Reading a minibinder's interface with a toxin

A tyrosine, with an isoleucine and a leucine about one helical turn to either side, is the landmark of this site on the target, a toxin. Acidic side chains lie nearby, and a short strand borders the helices.

Target sequence: MAVYKLSEQAQAKLIDIYEYSLLNFGERQADAYYMSLHETFERLVQSPSIGRQFHEFRRHQHNQHIIFYEPIDEGIKITLIFHHSENIDAKFR

Starting minibinder, 86 residues: MKKLSKEERKELLDKLEKAIEEAAEGEEKSPSGAFWKAFYYAYRLGVSAEELNKIQEKSVKKMSDKEKKELLKKELEKILKELKEE

Predicted complex (target, then binder):
């Protein structure tokens, strides 16, 4: 059975995302957004090709965030998560 | 530097305990989706992102969803006990 792993950097970013959502939109909205991210991670586990190939990794946009991931023996590893406003253009030129 | 008052710490400990119970007993089958809030509260209580990542990596091995939930519940309950002793 395939699974997803989070890098330490991705784990820290998820915590930051949740805290931001909690402070700005309240617990109900923060919980809903986290659950939607989780659901997207599970979809990527089941169908890794959904993400667009970019060099040696894949990317997938979830609302305001871009999820970067790569294959591993156990499934996928979520390596980075960026807000879409972060230097995305420079990275994809 | 962010410090927790005694009242804030107690509230977070209560939230962590409740989050563990709800994740273990809830209908959400995915362990990652079920225990996410418990990870957040543990972080607020001072558990490092590195330590949380290590716990999550234990659950990525070939295991059923039920086994993964049991593992995460056990690890987070250990953390909760240690935090209460501080």
């Amino acid at each position: 059975m395939a699974v997803y792993k989070l890098s330490e950097q991705a784990q820290a970013k998820l915590i930051d995302i949740y805290e931001y959502s909690l402070l700005n939109f309240g617990e109900r909205q923060a919980d809903a957004y986290y659950m939607s991210l989780h659901e997207t991670f599970e979809r990527l586990v089941q169908s890794p090709s959904i993400g667009r190939q970019f060099h040696e990794f894949r990317r997938h946009q979830h609302n305001q965030h871009i999820i970067f991931y790569e294959p591993i023996d156990e499934g996928i590893k979520i390596t980075l998560i960026f807000h879409h406003s972060e230097n995305i253009d420079a990275k994809f030129r | 530097m962010k410090k927790l008052s005694k009242e804030e710490r107690k509230e977070l400990l209560d939230k962590l305990e409740k989050a563990i119970e709800e994740a273990a007993e809830g209908e959400e089958k995915s362990p990652s989706g079920a225990f996410w809030k418990a990870f957040y509260y543990a972080y607020r209580l001072g558990v490092s992102a590195e330590e949380l990542n290590k716990i999550q990596e234990k659950s990525v091995k070939k295991m059923s969803d039920k086994e993964k939930k049991e593992l995460l519940k056990k690890e987070l309950e250990k953390i909760l006990k240690e935090l209460k002793e501080e």

Every structure and every change in binding here comes from computation, not from a laboratory experiment. Each mutant is built on and compared with the reference, meaning the best design so far. Mutations are always in the binder.

1. Does binding survive V60Q intact? Prediction: yes, it stays about level. In binder helix 3, V60 packs against V3 and K5 of the target strand. Glutamine touches target V3 and Y4 and hydrogen-bonds to the Y4 backbone. Binder S30 and S32 each lose a hydrogen bond, which may cancel the gain. The starting design remains the reference.

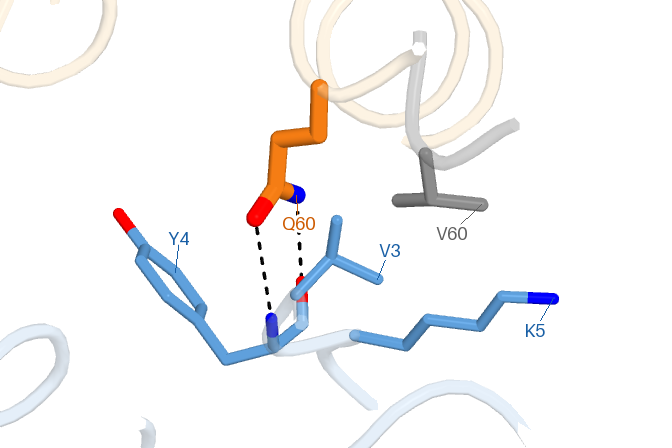
V60Q beside target V3, Y4 and K5, with the old side chain gray, the new one orange and target residues blue. In every panel, a dashed line is a polar contact in that particular model; some don't hold up in repeat predictions, and the text doesn't count them.

2. Does N53Y+Q56H+E57K bring about stronger binding than the reference? Prediction: no, binding weakens sharply. These helix 3 residues line the target strand: N53 hydrogen-bonds to the L6 backbone, Q56 rests on L6 and E57 on K5. The mutant cannot be placed reliably. A bulky tyrosine, or a lysine facing target K5, could be responsible.

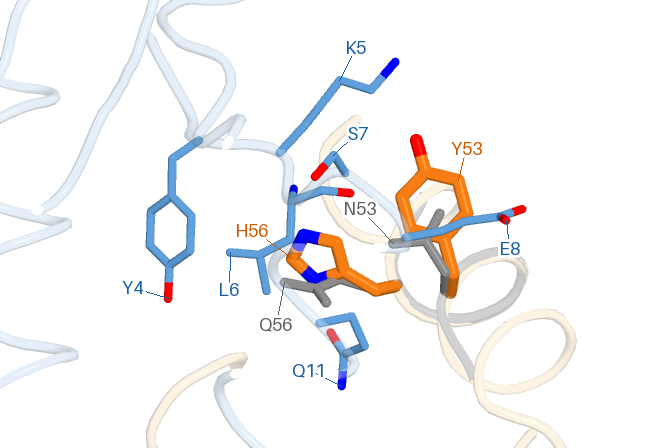
N53Y and Q56H, laid onto the earlier design's pose, near target K5, L6 and E8.

3. If the binder carried K37E, would binding get stronger? Prediction: no, it would become much weaker. K37, in helix 2, forms salt bridges with target E27 and D31. The mutant has no dependable docking position, plausibly because reversing the charge turns attraction into repulsion.

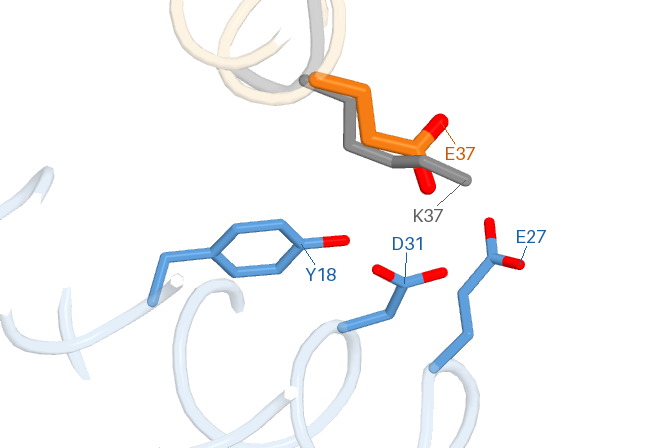
K37E, laid onto the earlier design's pose, near target Y18, E27 and D31.

4. What would you expect from W36L+K37R+Y40F? Prediction: much weaker binding. In helix 2, W36 lies against target Y18 and Y34, K37 pairs with the target acids, and Y40 covers target Y18, E19 and L22. The substitutions preserve hydrophobicity or charge, yet no convincing complex emerges. Shape may matter here, but no single mutation can be blamed.

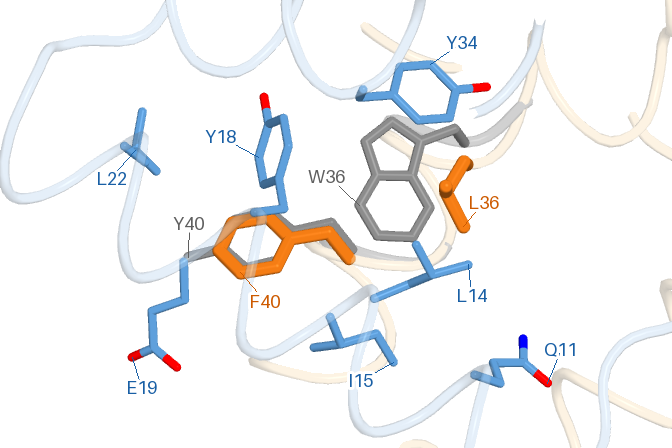
Y40F and W36L near target Y18, E19, L22 and Y34.

5. Could S30D+R44Q+L52A boost affinity? Prediction: no, it likely reduces binding. Loop residue S30 hydrogen-bonds to target H38 and E42, whereas aspartate only grazes target M35 as the binder shifts. In the helices, Q44 gains contact with target I15, and position 52 stays marginal. An acid probably suits the neighborhood of target E42 poorly, though its effect is not isolated.

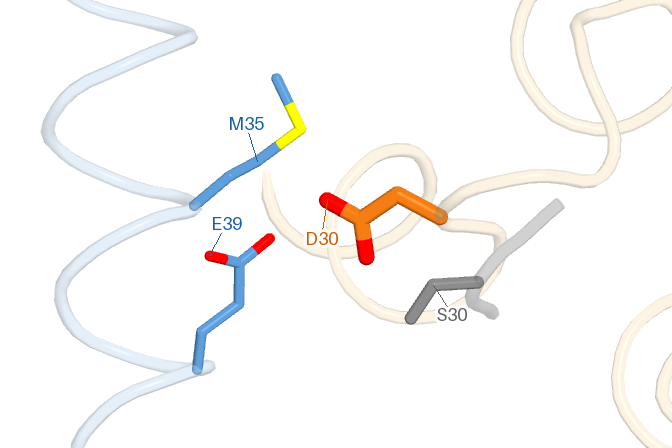
S30D near target M35 and E39, with the old binder laid onto the new pose.

6. Does binding survive Y40H intact? Prediction: no, it weakens. Histidine keeps target Y18 and picks up I15, but gives up tyrosine's packing on E19 and L22. A new salt bridge from binder R44 to target E19 does not compensate. The smaller, more polar ring seems to cover this patch less well.

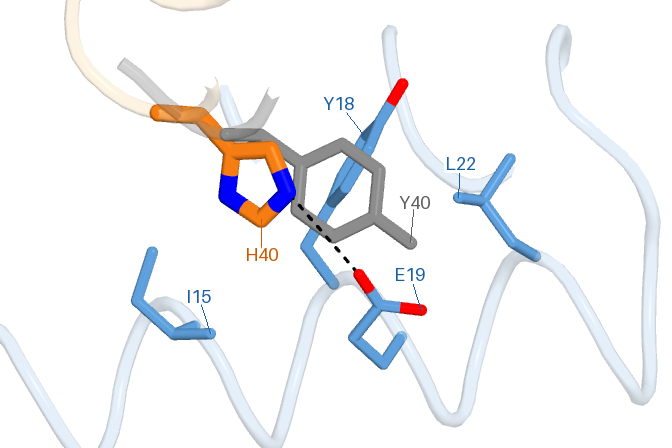
Y40H near target I15, Y18, E19 and L22.

7. Does S30V+W36N+N53S bring about stronger binding? Prediction: no, it roughly matches the reference. V30 touches target H38 without serine's hydrogen bonds, and N36 keeps target Y34 but loses Y18. S53 preserves the hydrogen bond to the target L6 backbone, and binder Q56 adds another. The large tryptophan appears dispensable in this combination. The reference is unchanged.

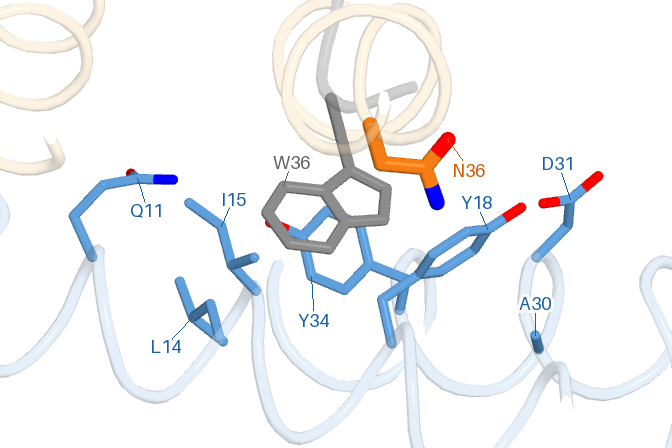
W36N near target Y18, D31 and Y34.

8. If the binder carried E27K+W36P+V60Q, would binding get stronger? Prediction: yes, it would. Proline keeps tryptophan's partners, target Y18 and Y34, and adds D31 and M35. Its compact ring may let helix 2 sit more snugly: binder Y40 gains a hydrogen bond to target E19, although K37 loses its bridge to target D31. Q60 again bonds to the target Y4 backbone, while binder loop position 27 has no lasting contact before or after. V60Q alone is neutral, so the gain seems to need at least one of the others. This mutant becomes the reference.

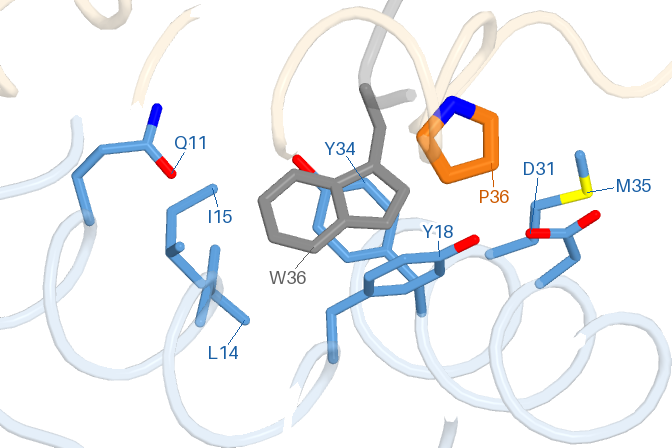
W36P near target Y18, D31, Y34 and M35.

9. What would you expect from K37M+N53D? Prediction: far weaker binding. Methionine packs on target Y18, Y34 and M35 but cannot keep lysine's salt bridge to target E27. Aspartate loses asparagine's hydrogen bonds to target Q11 and the L6 backbone, and the binder shifts. Both mutations remove a hydrogen-bond donor, and either could account for the drop.

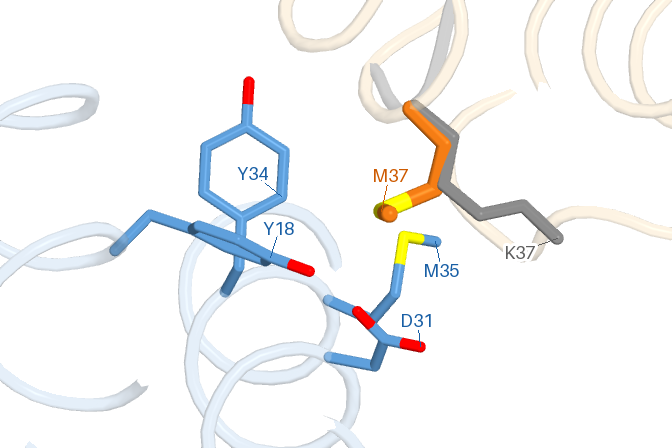
K37M near target Y18, Y34 and M35, with the old binder laid onto the new pose.

10. Could Q56L boost affinity? Prediction: yes, it likely does. In the reference, Q56 hydrogen-bonds to target Y4 and packs on H38. Leucine keeps only the packing, while binder S30 gains a hydrogen bond to target E42 and N53 gains one to the target S7 backbone. A nonpolar side chain may be cheaper to bury here and let other residues settle. Q56L is carried forward.

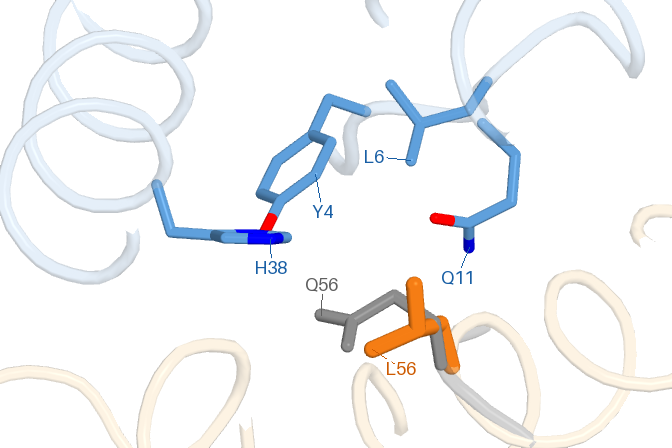
Q56L near target Y4, L6, Q11 and H38.

11. Does binding survive E28G+M63K intact? Prediction: yes, and it improves. Neither loop position has a stable contact beforehand. Afterward G28 just brushes target M35 and E39, and K63 still has none. However, binder S30 now packs on target H38 and E39, and S32 regains its hydrogen bond to target Y4. Glycine may let the loop approach by adding flexibility and removing an acid, but M63K could contribute too. Both join the reference.

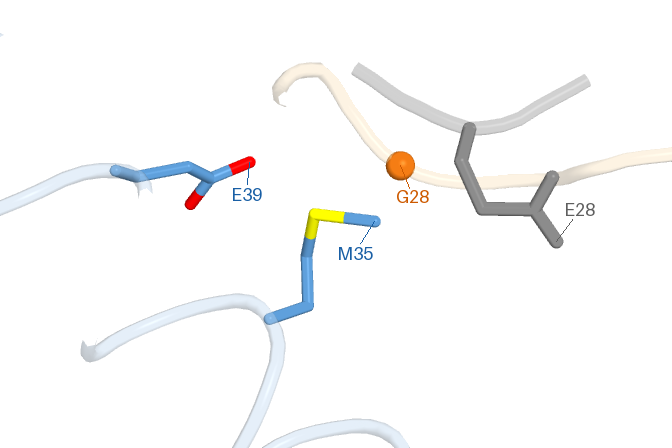
E28G near target M35 and E39.

12. Does A19I+P36N+Q60S bring about stronger binding? Prediction: no, binding weakens greatly. Position 19, in helix 1, stays out of contact. N36 trades proline's packing on target Y18, D31 and Y34 for H38, and the shorter S60 leaves the target strand for E74 as the binder moves. Asparagine at 36 is tolerated in mutant 7, so the accompanying mutations or the changed background probably matter.

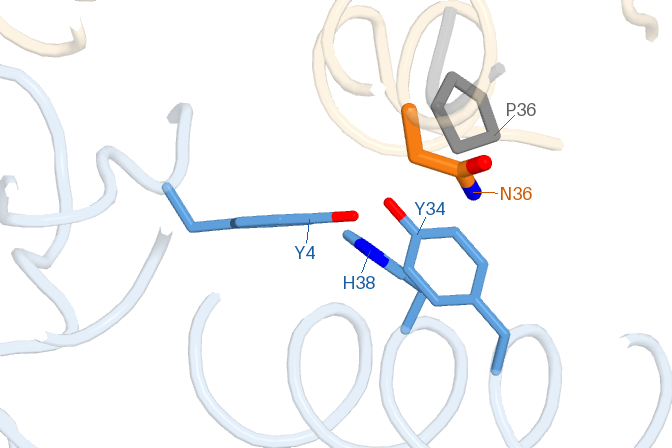
P36N near target Y4, Y34 and H38, with the old binder laid onto the new pose.

13. If the binder carried F39R, would binding get stronger? Prediction: no, it would fall steeply. F39, in helix 2, only skims target Q11, I15 and Y34. Arginine packs on target L6 and Q11 and hydrogen-bonds to Q11, but the binder shifts and S30 loses its packing on target H38 and E39. A long, charged side chain seems to upset the wider fit despite its own new contacts.

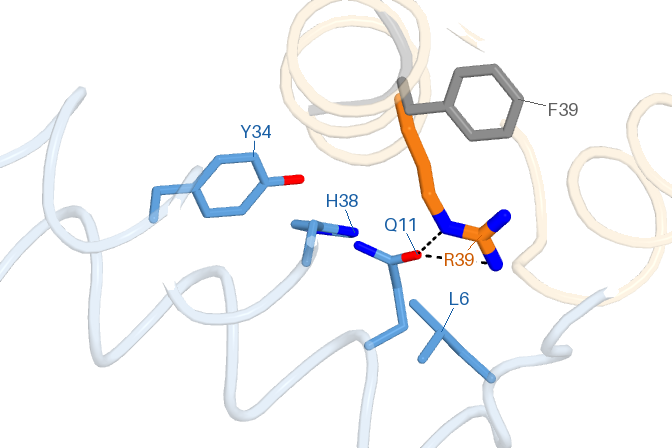
F39R near target L6, Q11 and Y34, with the old binder laid onto the new pose.

14. What would you expect from E22R+P36V+Y43R? Prediction: a large loss of binding. In helix 1, R22 removes a close approach of like charges with target E27 but forms no steady contact. R43 touches target I15, as tyrosine does. V36 keeps target Y34 but exchanges Y18 and D31 for H38, and binder S30 and S32 lose packing. Losing proline is a plausible but unproven cause.

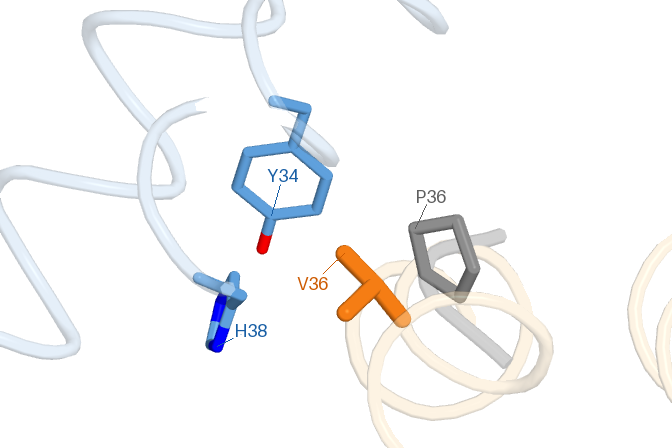
P36V near target Y34 and H38, with the old binder laid onto the new pose.

15. Could F39I+Y43E+E50I boost affinity? Prediction: no, it likely cuts binding severely. I39 remains in faint contact, E43 still meets target I15, and I50, in helix 3, packs on target E8 without glutamate's like charge. Elsewhere, binder N53 loses hydrogen bonds to target S7 and Q11, and L52 leaves target Q11. The mutated residues' own contacts do little to explain so large a drop.

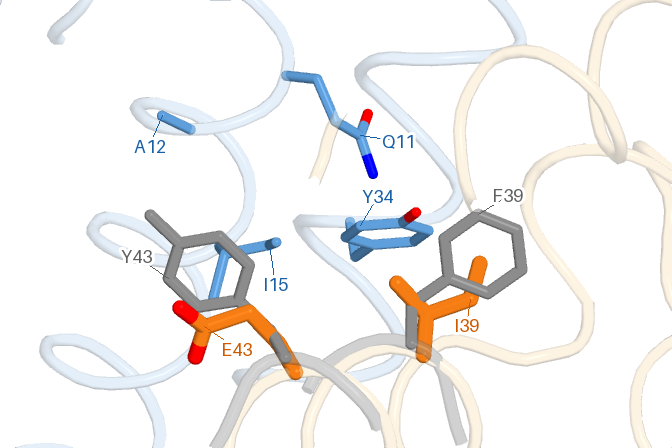
F39I and Y43E near target Q11, I15 and Y34.

16. Does binding survive P36M+Q60E intact? Prediction: no, it weakens drastically. M36 keeps target Y34 but swaps Y18 and D31 for H38. E60 touches target V3 but lacks the amide donor that glutamine offers to the Y4 backbone. Binder S30 and S32 lose contacts too. Either mutation could be loosening the fit.

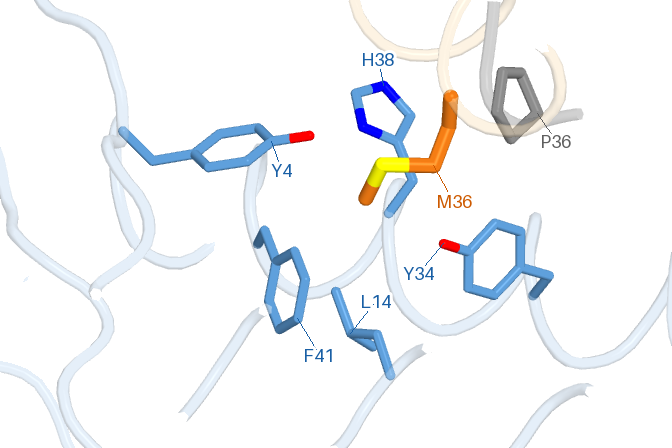
P36M near target Y34 and H38, with the old binder laid onto the new pose.

17. Does K37Y+A49E+L56T bring about stronger binding? Prediction: no, binding is much weaker. Y37 rests on target D31, losing lysine's packing on Y18 and salt bridge to target E27. In helix 3, E49 keeps target Q11 but loses alanine's contact with E8, a fellow acid. Position 56 makes only light contact before and after. The lost charge pair fits the other results at 37, although its share is unknown.

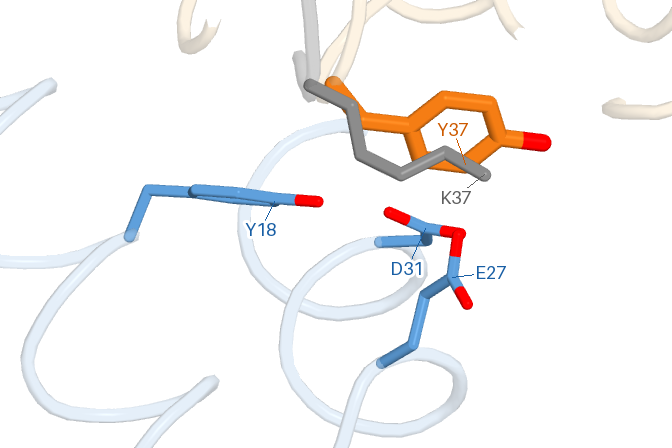
K37Y near target Y18, E27 and D31.

18. If the binder carried E50R, would binding get stronger? Prediction: no, it would stay about the same. Arginine keeps the packing on target E8 and replaces a like-charge pairing with a salt bridge. Water may screen these charges enough that the swap matters little. The reference stands.

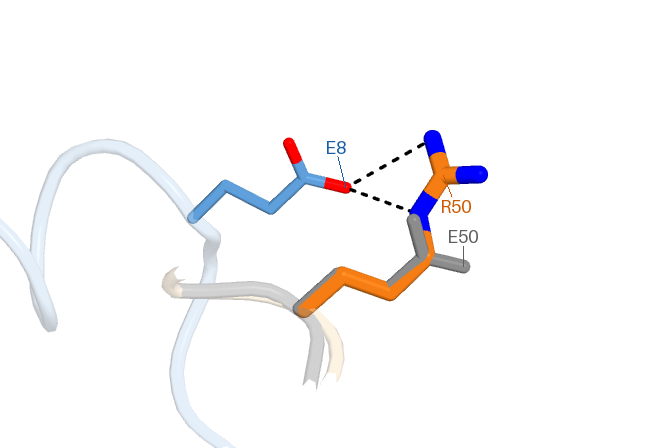
E50R beside target E8.

The best design is mutant 11, which carries E27K+E28G+W36P+Q56L+V60Q+M63K and is predicted to bind far better than the start, with a confidently modelled interface.

Final sequence: MKKLSKEERKELLDKLEKAIEEAAEGKGKSPSGAFPKAFYYAYRLGVSAEELNKILEKSQKKKSDKEKKELLKKELEKILKELKEE

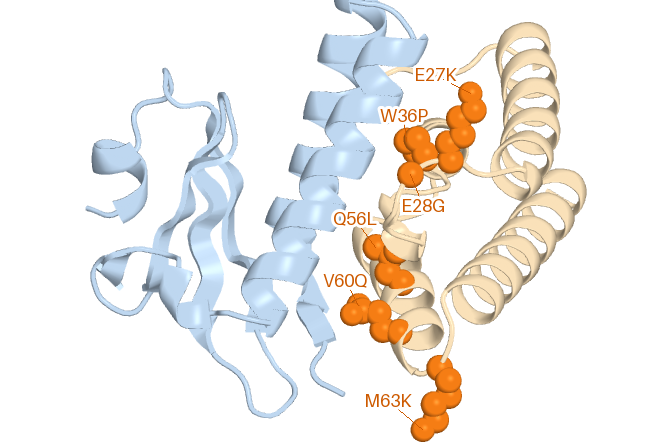
The final complex, with the target pale blue, the binder pale orange and side chains that differ from the start as orange spheres.

What does this target want? Around target Y18, the predictions favor three residues of binder helix 2: a compact proline at 36 against target Y18, D31 and Y34, a lysine at 37 paired with target E27, and a tyrosine at 40 spanning target Y18, E19 and L22. The case for proline rests entirely on combined mutations.

Along the target strand, they favor hydrogen-bond donors at binder 53 and 60, here asparagine and glutamine, with leucine rather than glutamine at 56. Near target H38, E39 and E42, they favor a loop of small residues, with binder G28, S30 and S32, though these are not tested singly.

The clearest things to avoid, by prediction, are glutamate at binder 37, arginine at 39 and histidine at 40. Mutants with new acids at 30, 43, 49, 53 or 60 also fare worse, always alongside other changes. An added salt bridge or hydrogen bond does not by itself promise better predicted binding, so check what happens to the rest of the interface.